# Fitting a nanobody to TonB

How does a small protein grip a surface that mixes charges with aromatic rings? This site on the energy transducer TonB, from Sphingomonadales, offers both across its helices, strands and loops. Burying a ring is usually favorable, but burying a charge strips away its water and calls for a polar partner in return.

The target sequence is: MAFNLTPGLRRRPDRPAAAPYGPPAPPSSAPGDSERVGTAPNGEPLYAAQWYEEPRAEMLRSYLSTARGPGWGLIACRTAPDFRVEDCVPLDEYPQGSQINRSVLAAAWEFRVRPPRRGGESLVGAWVRIRIDYDLRRQP

Our starting binder, a nanobody, is: QLQLVESGGGLVQAGGSMRLSCAASGSVSSDLSGWHRQAPGKQRELVAAILDDNAIYDDSVKGRFTISRDNTKNTVYLQMNSLKVEDTAVYYCARPDDLTSGRPYWGQGTQVTVSS

Computed backbone of the complex, before any changes:
Amino acid sequence: MAFNLTPGLRRRPDRPAAAPYGPPAPPSSAPGDSERVGTAPNGEPLYAAQWYEEPRAEMLRSYLSTARGPGWGLIACRTAPDFRVEDCVPLDEYPQGSQINRSVLAAAWEFRVRPPRRGGESLVGAWVRIRIDYDLRRQP
Amino acid sequence: QLQLVESGGGLVQAGGSMRLSCAASGSVSSDLSGWHRQAPGKQRELVAAILDDNAIYDDSVKGRFTISRDNTKNTVYLQMNSLKVEDTAVYYCARPDDLTSGRPYWGQGTQVTVSS
């Protein structure tokens, strides 16, 4: 079972080759604010995602079975009511051409993600970055 | 514009079977199709999906439900066997337009009611 669904945004920064996501913002004045990690497709801030409910590893494995792993996929999504995400777009994938992002985008209708927080408020409609790691050790 | 029409719902006794159909009119660029359901007072949840001939099921329906696709009729089916009262819901067919931009297209839903 234990497919590790630790998105790169769950306090596990991944720094293998690419520059870190976004330069550090100035310190936030509000505890618990979401970390800005880039720019969304519409030009608004893009924030690190937090799971409301982690996707089940078995479910993700089924979507990813059509992709060439191991690797990772990175997408941006607009948060919506009821912890859903919408309007997801691919950001990057490794290996290039693996189709991991296609599988992650297909799974996105199952994702439950907390809206970003700023100043102690949840911002439904703000954009999050979601990372999914595809590890061949996923088989139980 | 893609339109999805569900059919096949209705009233059935527990232990019974029912087949839902979802006919699509228009072009689709994605090989993903899914069935979702929403019971009163609950959030919509995935029941089954099919991506590139790979069937995906929620644990609550595995072994009882089967998703299939007939590409010549542009139709996706959900065969539901061994129905339980807990399966009572409005069932929605969904197909994302493509995986890179739009919102999923949803049908209007078909009611499935399982009586004890």
């Amino acid at each position: 079972m234990a497919f590790n669904l630790t998105p790169g945004l769950r306090r596990r920064p991944d720094r293998p080759a690419a520059a870190p996501y976004g330069p550090p913002a100035p310190p936030s004045s509000a505890p618990g604010d979401s970390e800005r990690v880039g720019t969304a497709p519409n030009g608004e801030p893009l924030y690190a995602a937090q799971w409301y409910e982690e996707p089940r590893a078995e479910m993700l494995r089924s979507y990813l079975s059509t992709a060439r792993g191991p690797g990772w996929g990175l997408i941006a999504c607009r948060t919506a009511p009821d912890f859903r995400v919408e309007d997801c777009v691919p950001l990057d994938e490794y290996p290039q051409g693996s189709q991991i992002n296609r599988s992650v985008l297909a799974a996105a209708w199952e994702f439950r993600v907390r809206p970003p927080r700023r100043g102690g408020e949840s911002l439904v409609g703000a954009w999050v970055r979601i990372r999914i790691d595809y590890d061949l050790r996923r088989q139980p | 514009q893609l339109q999805l029409v569900e059919s096949g719902g209705g009233l059935v006794q527990a232990g019974g079977s029912m087949r839902l159909s979802c006919a699509a009119s228009g072009s689709v660029s994605s090989d993903l199709s899914g069935w979702h359901r929403q019971a009163p007072g609950k959030q919509r949840e995935l029941v089954a999906a099919i991506l590139d001939d790979n069937a995906i099921y929620d644990d609550s329906v595995k072994g009882r439900f089967t998703i299939s696709r007939d590409n010549t009729k542009n139709t996706v089916y959900l065969q539901m066997n061994s129905l339980k009262v807990e399966d009572t819901a409005v069932y929605y067919c969904a197909r994302p337009d493509d995986l890179t931009s739009g919102r999923p297209y949803w049908g209007q839903g078909t009611q499935v009611t399982v009586s004890s």

Every structure and binding effect here is a computed estimate that only experiments could confirm. Residues are numbered sequentially along each chain, not by an antibody scheme. Each candidate is made from the best design so far, the parent, and compared with it.

At the start, binder Leu32, His36, Leu46, Ala94 and Pro96 gather around target Trp109. Binder Asp31 and Asp52 form salt bridges with target Arg102, while binder Asp58 and Asp59 pair with target Arg56.

## Thr100Ala

Is Thr100Ala expected to increase the binder's affinity for the target? No; a decrease is expected. In the parent, Thr100 of the CDR3 loop rests against Pro90 on a target strand. Alanine lacks both its hydroxyl and its branching methyl, and either loss might matter. The candidate has no reliable modelled placement to tell us which.

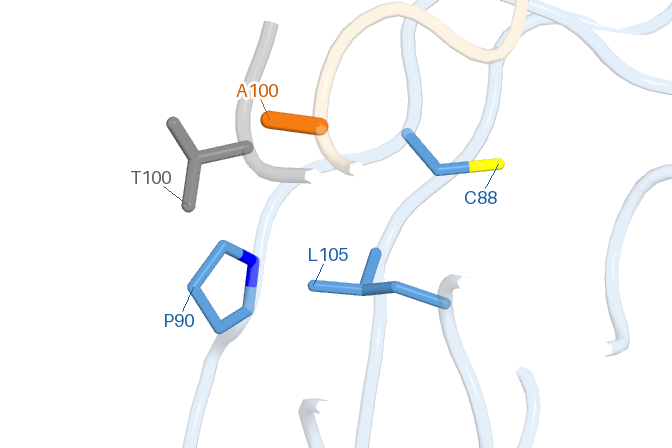
Thr100Ala beside target Cys88, Pro90 and Leu105, with the old side chain gray, the new one orange and target residues blue. Dashes in these pictures mark polar contacts in a single prediction; the text counts only contacts that most of the models share.

## Gly102Asp

If you tried Gly102Asp, what would you anticipate for binding? A steep decline is predicted. This CDR3 glycine just grazes target Asp87, and with aspartate the complex cannot be modelled with confidence. The position may tolerate side chains poorly, and a negative charge near Asp87 could add to the cost.

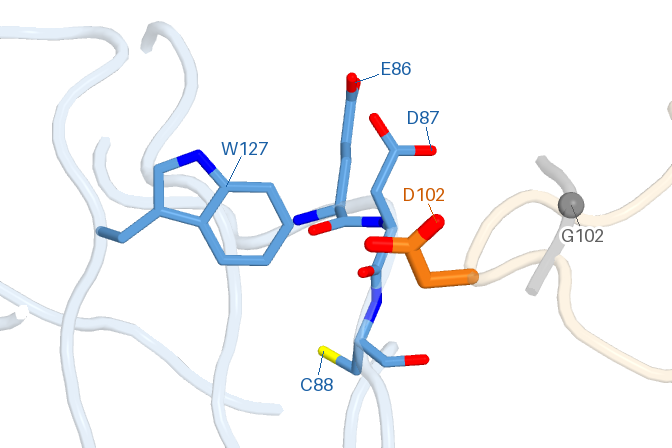
Gly102Asp laid onto the parent's pose, near target Glu86, Asp87, Cys88 and Trp127.

## Pro96Trp

Suppose the parent acquires Pro96Trp: which way would binding move? Far downward, by prediction. Pro96 in CDR3 lies against target Trp109, whereas the candidate finds no convincing arrangement on the target. Aromatic rings can stack well, but a large, rigid indole probably does not fit this space.

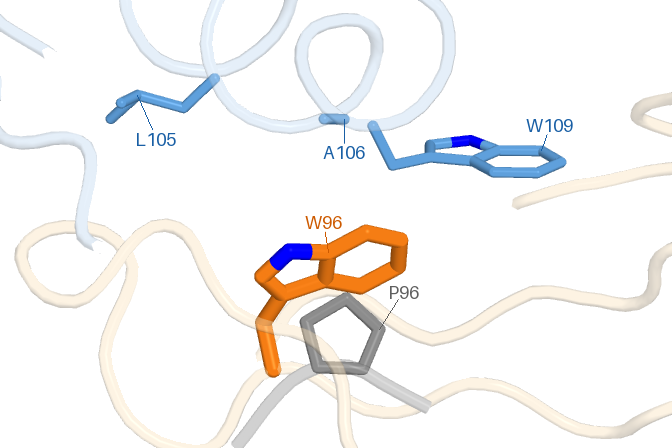
Pro96Trp with target Leu105, Ala106 and Trp109.

## Ile56His

Should we expect Ile56His to raise affinity? No; a large decrease is expected. Ile56 in CDR2 covers Ser62 and Tyr63 on a target helix. Where histidine would sit is uncertain, but its flat, polar ring is plausibly a poor replacement for a branched hydrocarbon against tyrosine.

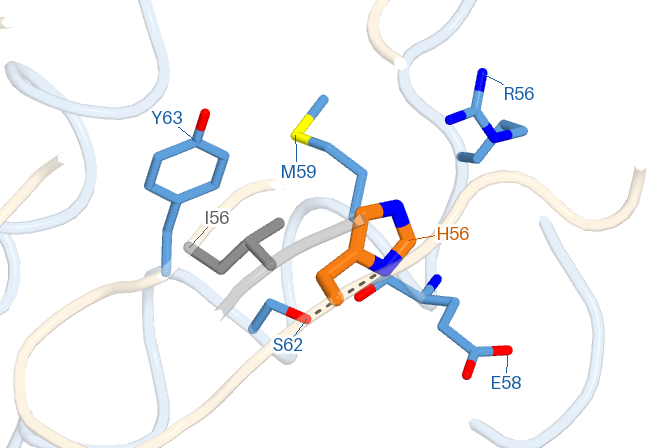
Ile56His with target Arg56, Glu58, Met59, Ser62 and Tyr63.

## Ser101Gly

What outcome would you anticipate from Ser101Gly? A sharp decline in predicted binding. Ser101 in CDR3 only brushes target Asp87 and Cys88, and the candidate has no dependable pose. Such light contacts do not explain the loss, though glycine may make the loop more flexible and costlier to hold in shape.

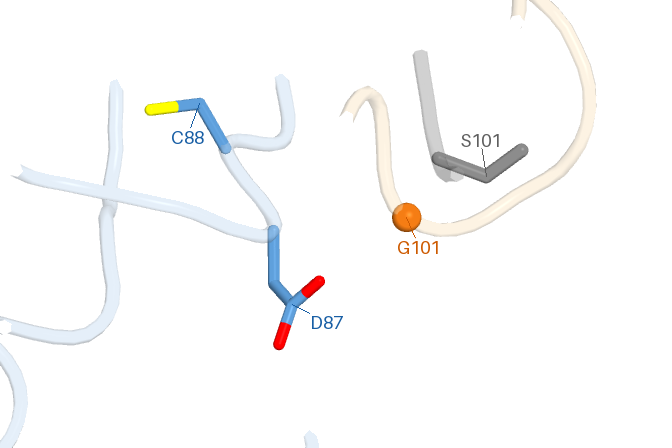
Ser101Gly beside target Asp87 and Cys88.

## Val28Thr/Thr100Ser

If the parent took on Val28Thr/Thr100Ser, where would binding go? A long way down, the prediction says. Val28 in CDR1 has no lasting contact with the target, while Thr100 leans on target Pro90. With both changed and no trustworthy geometry to inspect, this candidate alone cannot assign the blame.

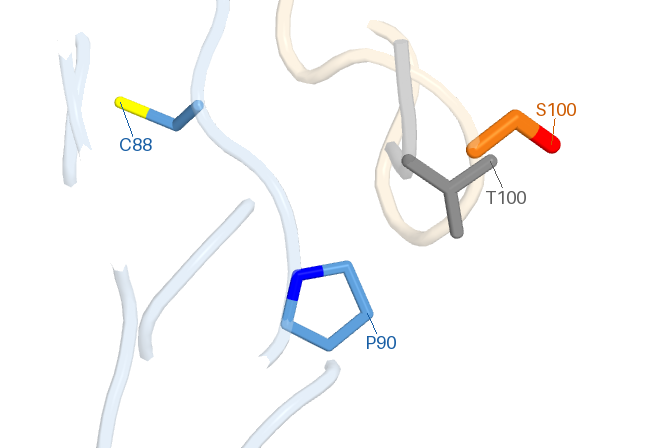
The Thr100Ser substitution of the pair, with target Cys88 and Pro90.

## Thr100Ser

Is Thr100Ser alone expected to increase affinity? No; essentially no change is expected, and the starting design remains the parent. Serine gives up the packing against target Pro90 and lightly touches target Asp87 and Cys88.

Since serine is tolerated and alanine is not, the hydroxyl may matter more than the methyl. The comparison also implicates Val28Thr, alone or in combination, in the previous loss, perhaps through the shape of CDR1.

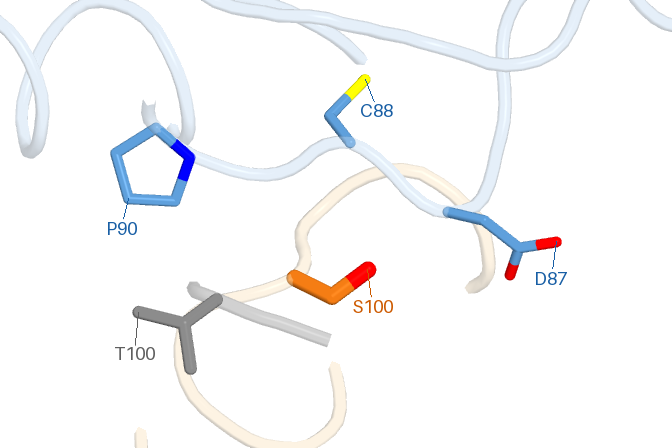
Thr100Ser with target Asp87, Cys88 and Pro90.

## Asp31Arg

If you put Asp31Arg into the binder, what would you anticipate? A severe decline in computed binding. Asp31 in CDR1 forms a salt bridge with target Arg102, and after the charge reversal no clear binding arrangement emerges. The likely reason is that an attraction has become a repulsion between arginines.

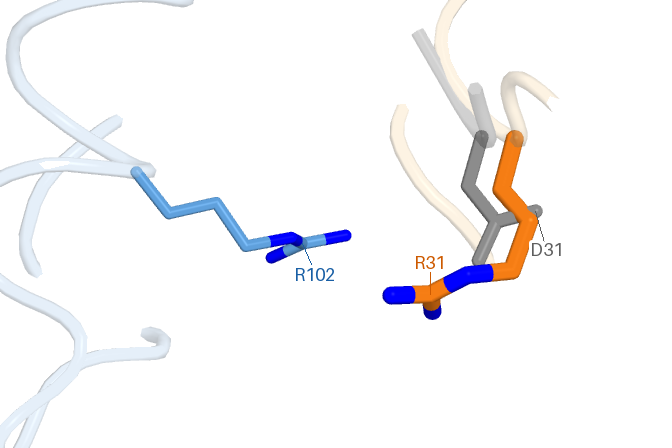
Asp31Arg laid onto the parent's pose, beside target Arg102.

## Leu51Phe

Imagine the parent with Leu51Phe: which direction does binding move? Upward, by prediction, and this candidate becomes the parent. Leu51 in CDR2 hardly reaches target Tyr63, Thr66, Arg102 and Ala106. Phenylalanine settles against target Tyr63, Arg102, Ser103 and Ala106, suggesting that its broader ring fills space between the helices that leucine leaves open.

Elsewhere, binder Gln43 gains packing and a hydrogen bond with target Asp82, and binder Asp52 gains a hydrogen bond to target Thr66. The salt bridge from binder Asp58 to target Arg56 is lost.

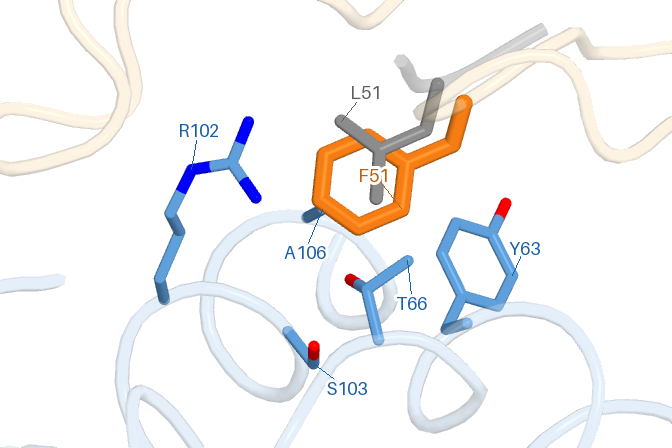
Leu51Phe among target Tyr63, Thr66, Arg102, Ser103 and Ala106.

## Pro96Met

Is Pro96Met expected to strengthen binding? Yes, an increase is expected, and it is carried forward with Phe51. In this parent Pro96 no longer holds a steady target contact, and methionine makes none either. Nearby, binder Ala94 regains its packing against target Trp109. Meanwhile binder Gln43 and Asn54 lose hydrogen bonds to target Asp82 and the target Ser62 backbone, respectively, and binder Asp52 loses packing against target Thr66.

These contacts do not clearly explain the gain. Flexible methionine may let CDR3 settle in a way that neither constrained proline nor bulky tryptophan allows.

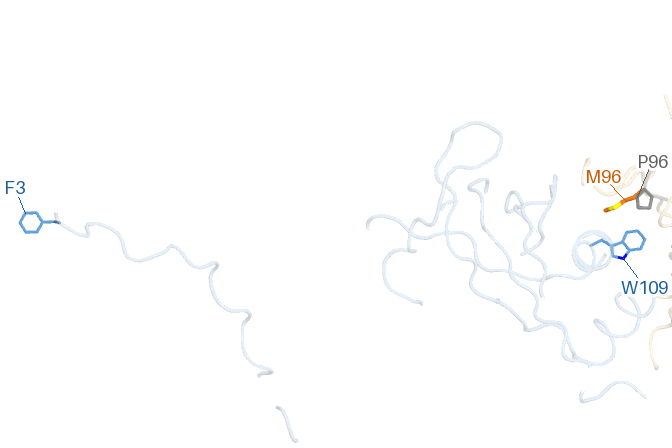
Pro96Met with target Phe3 and Trp109.

## Gly102Leu

What would you anticipate if you tried Gly102Leu? A decline in predicted binding, so the parent stands. Leucine merely skims target Asp87, as glycine does, although binder Met96 now reaches target Trp109. The contacts leave the loss unexplained. Because a neutral side chain also does harm, we may suspect that the loop needs glycine's small size or backbone freedom.

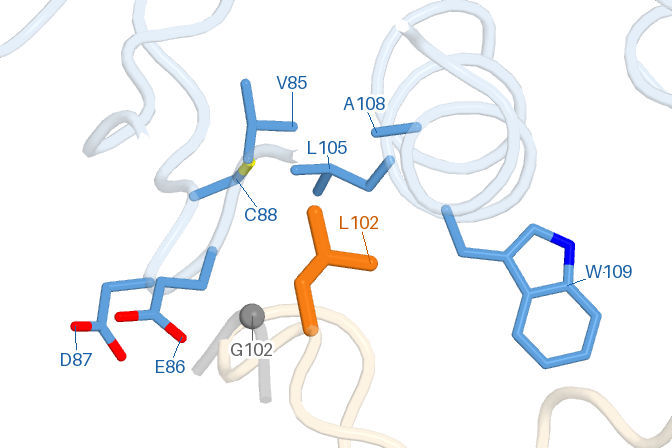
Gly102Leu with target residues including Glu86, Asp87, Cys88, Leu105 and Trp109.

## Leu32Gln/Ser101Met

Were the parent to acquire Leu32Gln/Ser101Met, which way would binding shift? Upward, as modelled, and both substitutions enter the parent. In CDR1, Gln32 keeps leucine's packing against target Ala106 and Trp109 and adds a hydrogen bond to the Ala106 backbone. In CDR3, where serine scarcely meets target Cys88, Met101 lies against target Asp87 and Val89 and forms a hydrogen bond with Cys88, backbone to backbone.

Binder His36 also gains packing and a hydrogen bond with target Glu110. Binder Leu46 trades target Trp109 for Tyr63, binder Phe51 loses its packing against target Arg102, and binder Arg44 loses a backbone hydrogen bond to target Arg84. Both new residues combine packing with a bond to the target's backbone, which plausibly helps, but we cannot credit either separately.

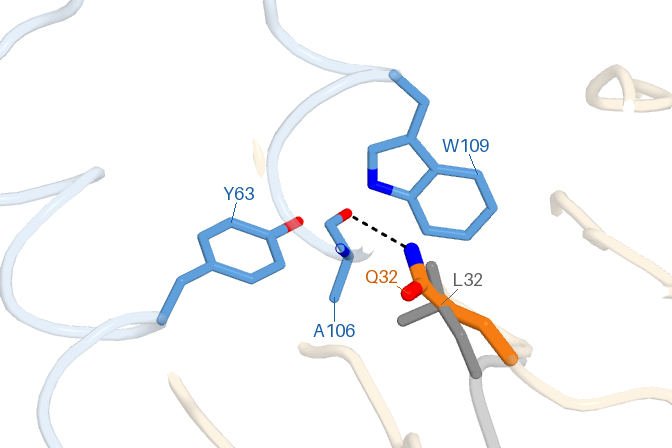
The Leu32Gln substitution of the pair, with target Tyr63, Ala106 and Trp109.

## Gly102Met

Do we expect Gly102Met to increase affinity? No; a decrease is expected, and glycine stays. In this parent, the backbone of Gly102 forms a hydrogen bond with that of target Asp87. Methionine exchanges this for packing against target Leu105, while binder Leu99 loses its hold on target Arg102 and Leu105.

Binder Asp58 does escape the like charge of target Glu58, but that appears insufficient. As with aspartate and leucine, adding a side chain here probably disturbs how CDR3 lies.

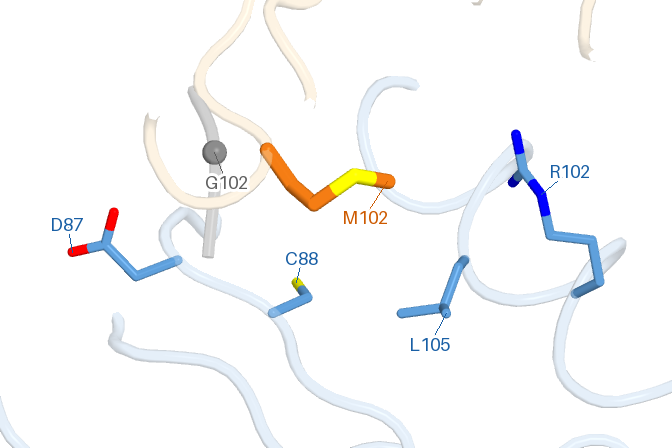
Gly102Met with target Asp87, Cys88, Arg102 and Leu105.

## Phe51Asn

If you tried Phe51Asn, what would you foresee? A large decline in predicted binding. The parent's ring nestles against target Tyr63, Thr66 and Ala106, whereas the asparagine candidate cannot be placed reliably. Phenylalanine fares better than leucine and far better than small, polar asparagine, which suggests that this spot rewards hydrophobic bulk.

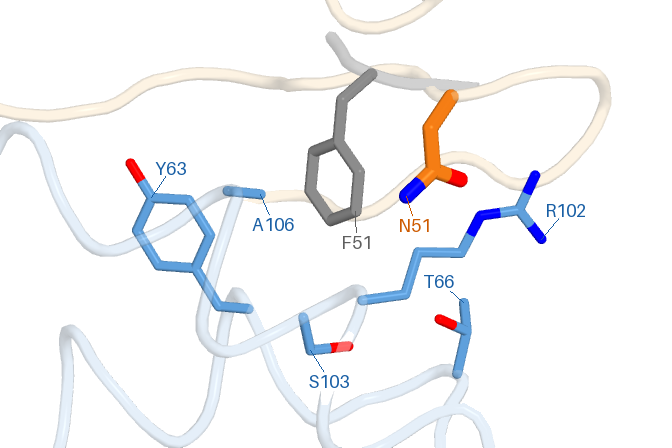
Phe51Asn among target Tyr63, Thr66, Arg102, Ser103 and Ala106.

## Ser33Lys/Asp52Gln

Give the parent Ser33Lys/Asp52Gln, and where does binding head? Sharply downward, by prediction, so neither is kept. Position 33 in CDR1 only grazes target Trp109, whether serine or lysine. In CDR2, Gln52 forms a hydrogen bond to target Thr66 in place of aspartate's salt bridge with target Arg102. Binder His36 loses its bond and packing with target Glu110, and binder Phe51 swaps target Thr66 for Ser103.

The missing salt bridge is a reasonable suspect, but lysine's added length and charge may contribute, and the pair does not separate them.

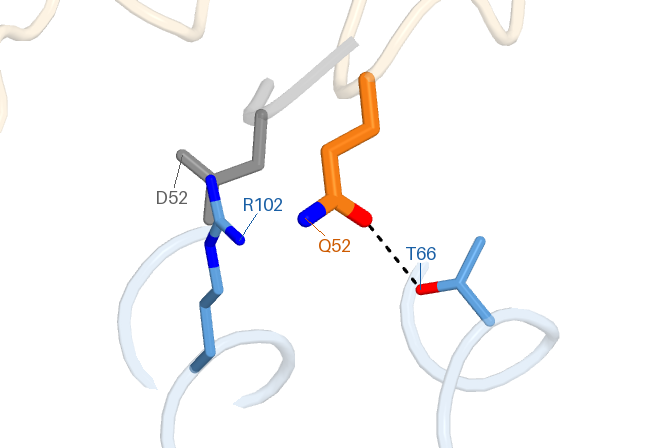
The Asp52Gln substitution of the pair, with target Thr66 and Arg102.

## What does this target want?

The best design carries Leu32Gln/Leu51Phe/Pro96Met/Ser101Met. It is predicted to bind far better than the start, and its interface is modelled with confidence.

Its sequence is: QLQLVESGGGLVQAGGSMRLSCAASGSVSSDQSGWHRQAPGKQRELVAAIFDDNAIYDDSVKGRFTISRDNTKNTVYLQMNSLKVEDTAVYYCARMDDLTMGRPYWGQGTQVTVSS

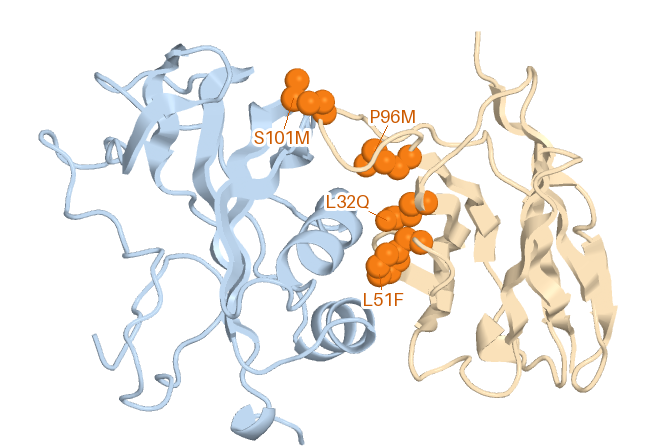
The whole final complex, with the target pale blue, the binder pale orange and the side chains of Leu32Gln/Leu51Phe/Pro96Met/Ser101Met as orange spheres.

The predictions favor hydrophobic cover for the target's helices: an aromatic ring at binder position 51 against Tyr63, Thr66 and Ala106, with aliphatic side chains at binder positions 56 and 99. Target Trp109 is surrounded by binder Gln32, His36, Ala94, Met96 and Pro104, with a flexible chain preferred at 96. Polar partners complete this patch, as binder Gln32 and His36 bond to the target's Ala106 backbone and Glu110, and acids at binder positions 31 and 52 meet target Arg102.

Along target Asp87 to Val89, they favor a CDR3 that pairs backbone with backbone. That means a small hydroxyl residue at binder position 100, methionine at 101 (tested only together with Gln32) and glycine at 102.

In the binder, the predictions argue against reversing the charge at 31, putting polar residues like those tried at 51 or 56, and placing tryptophan at 96, alanine at 100 or glycine at 101. Every side chain tried at 102 lowers predicted binding, so even a residue with little target contact can be worth keeping.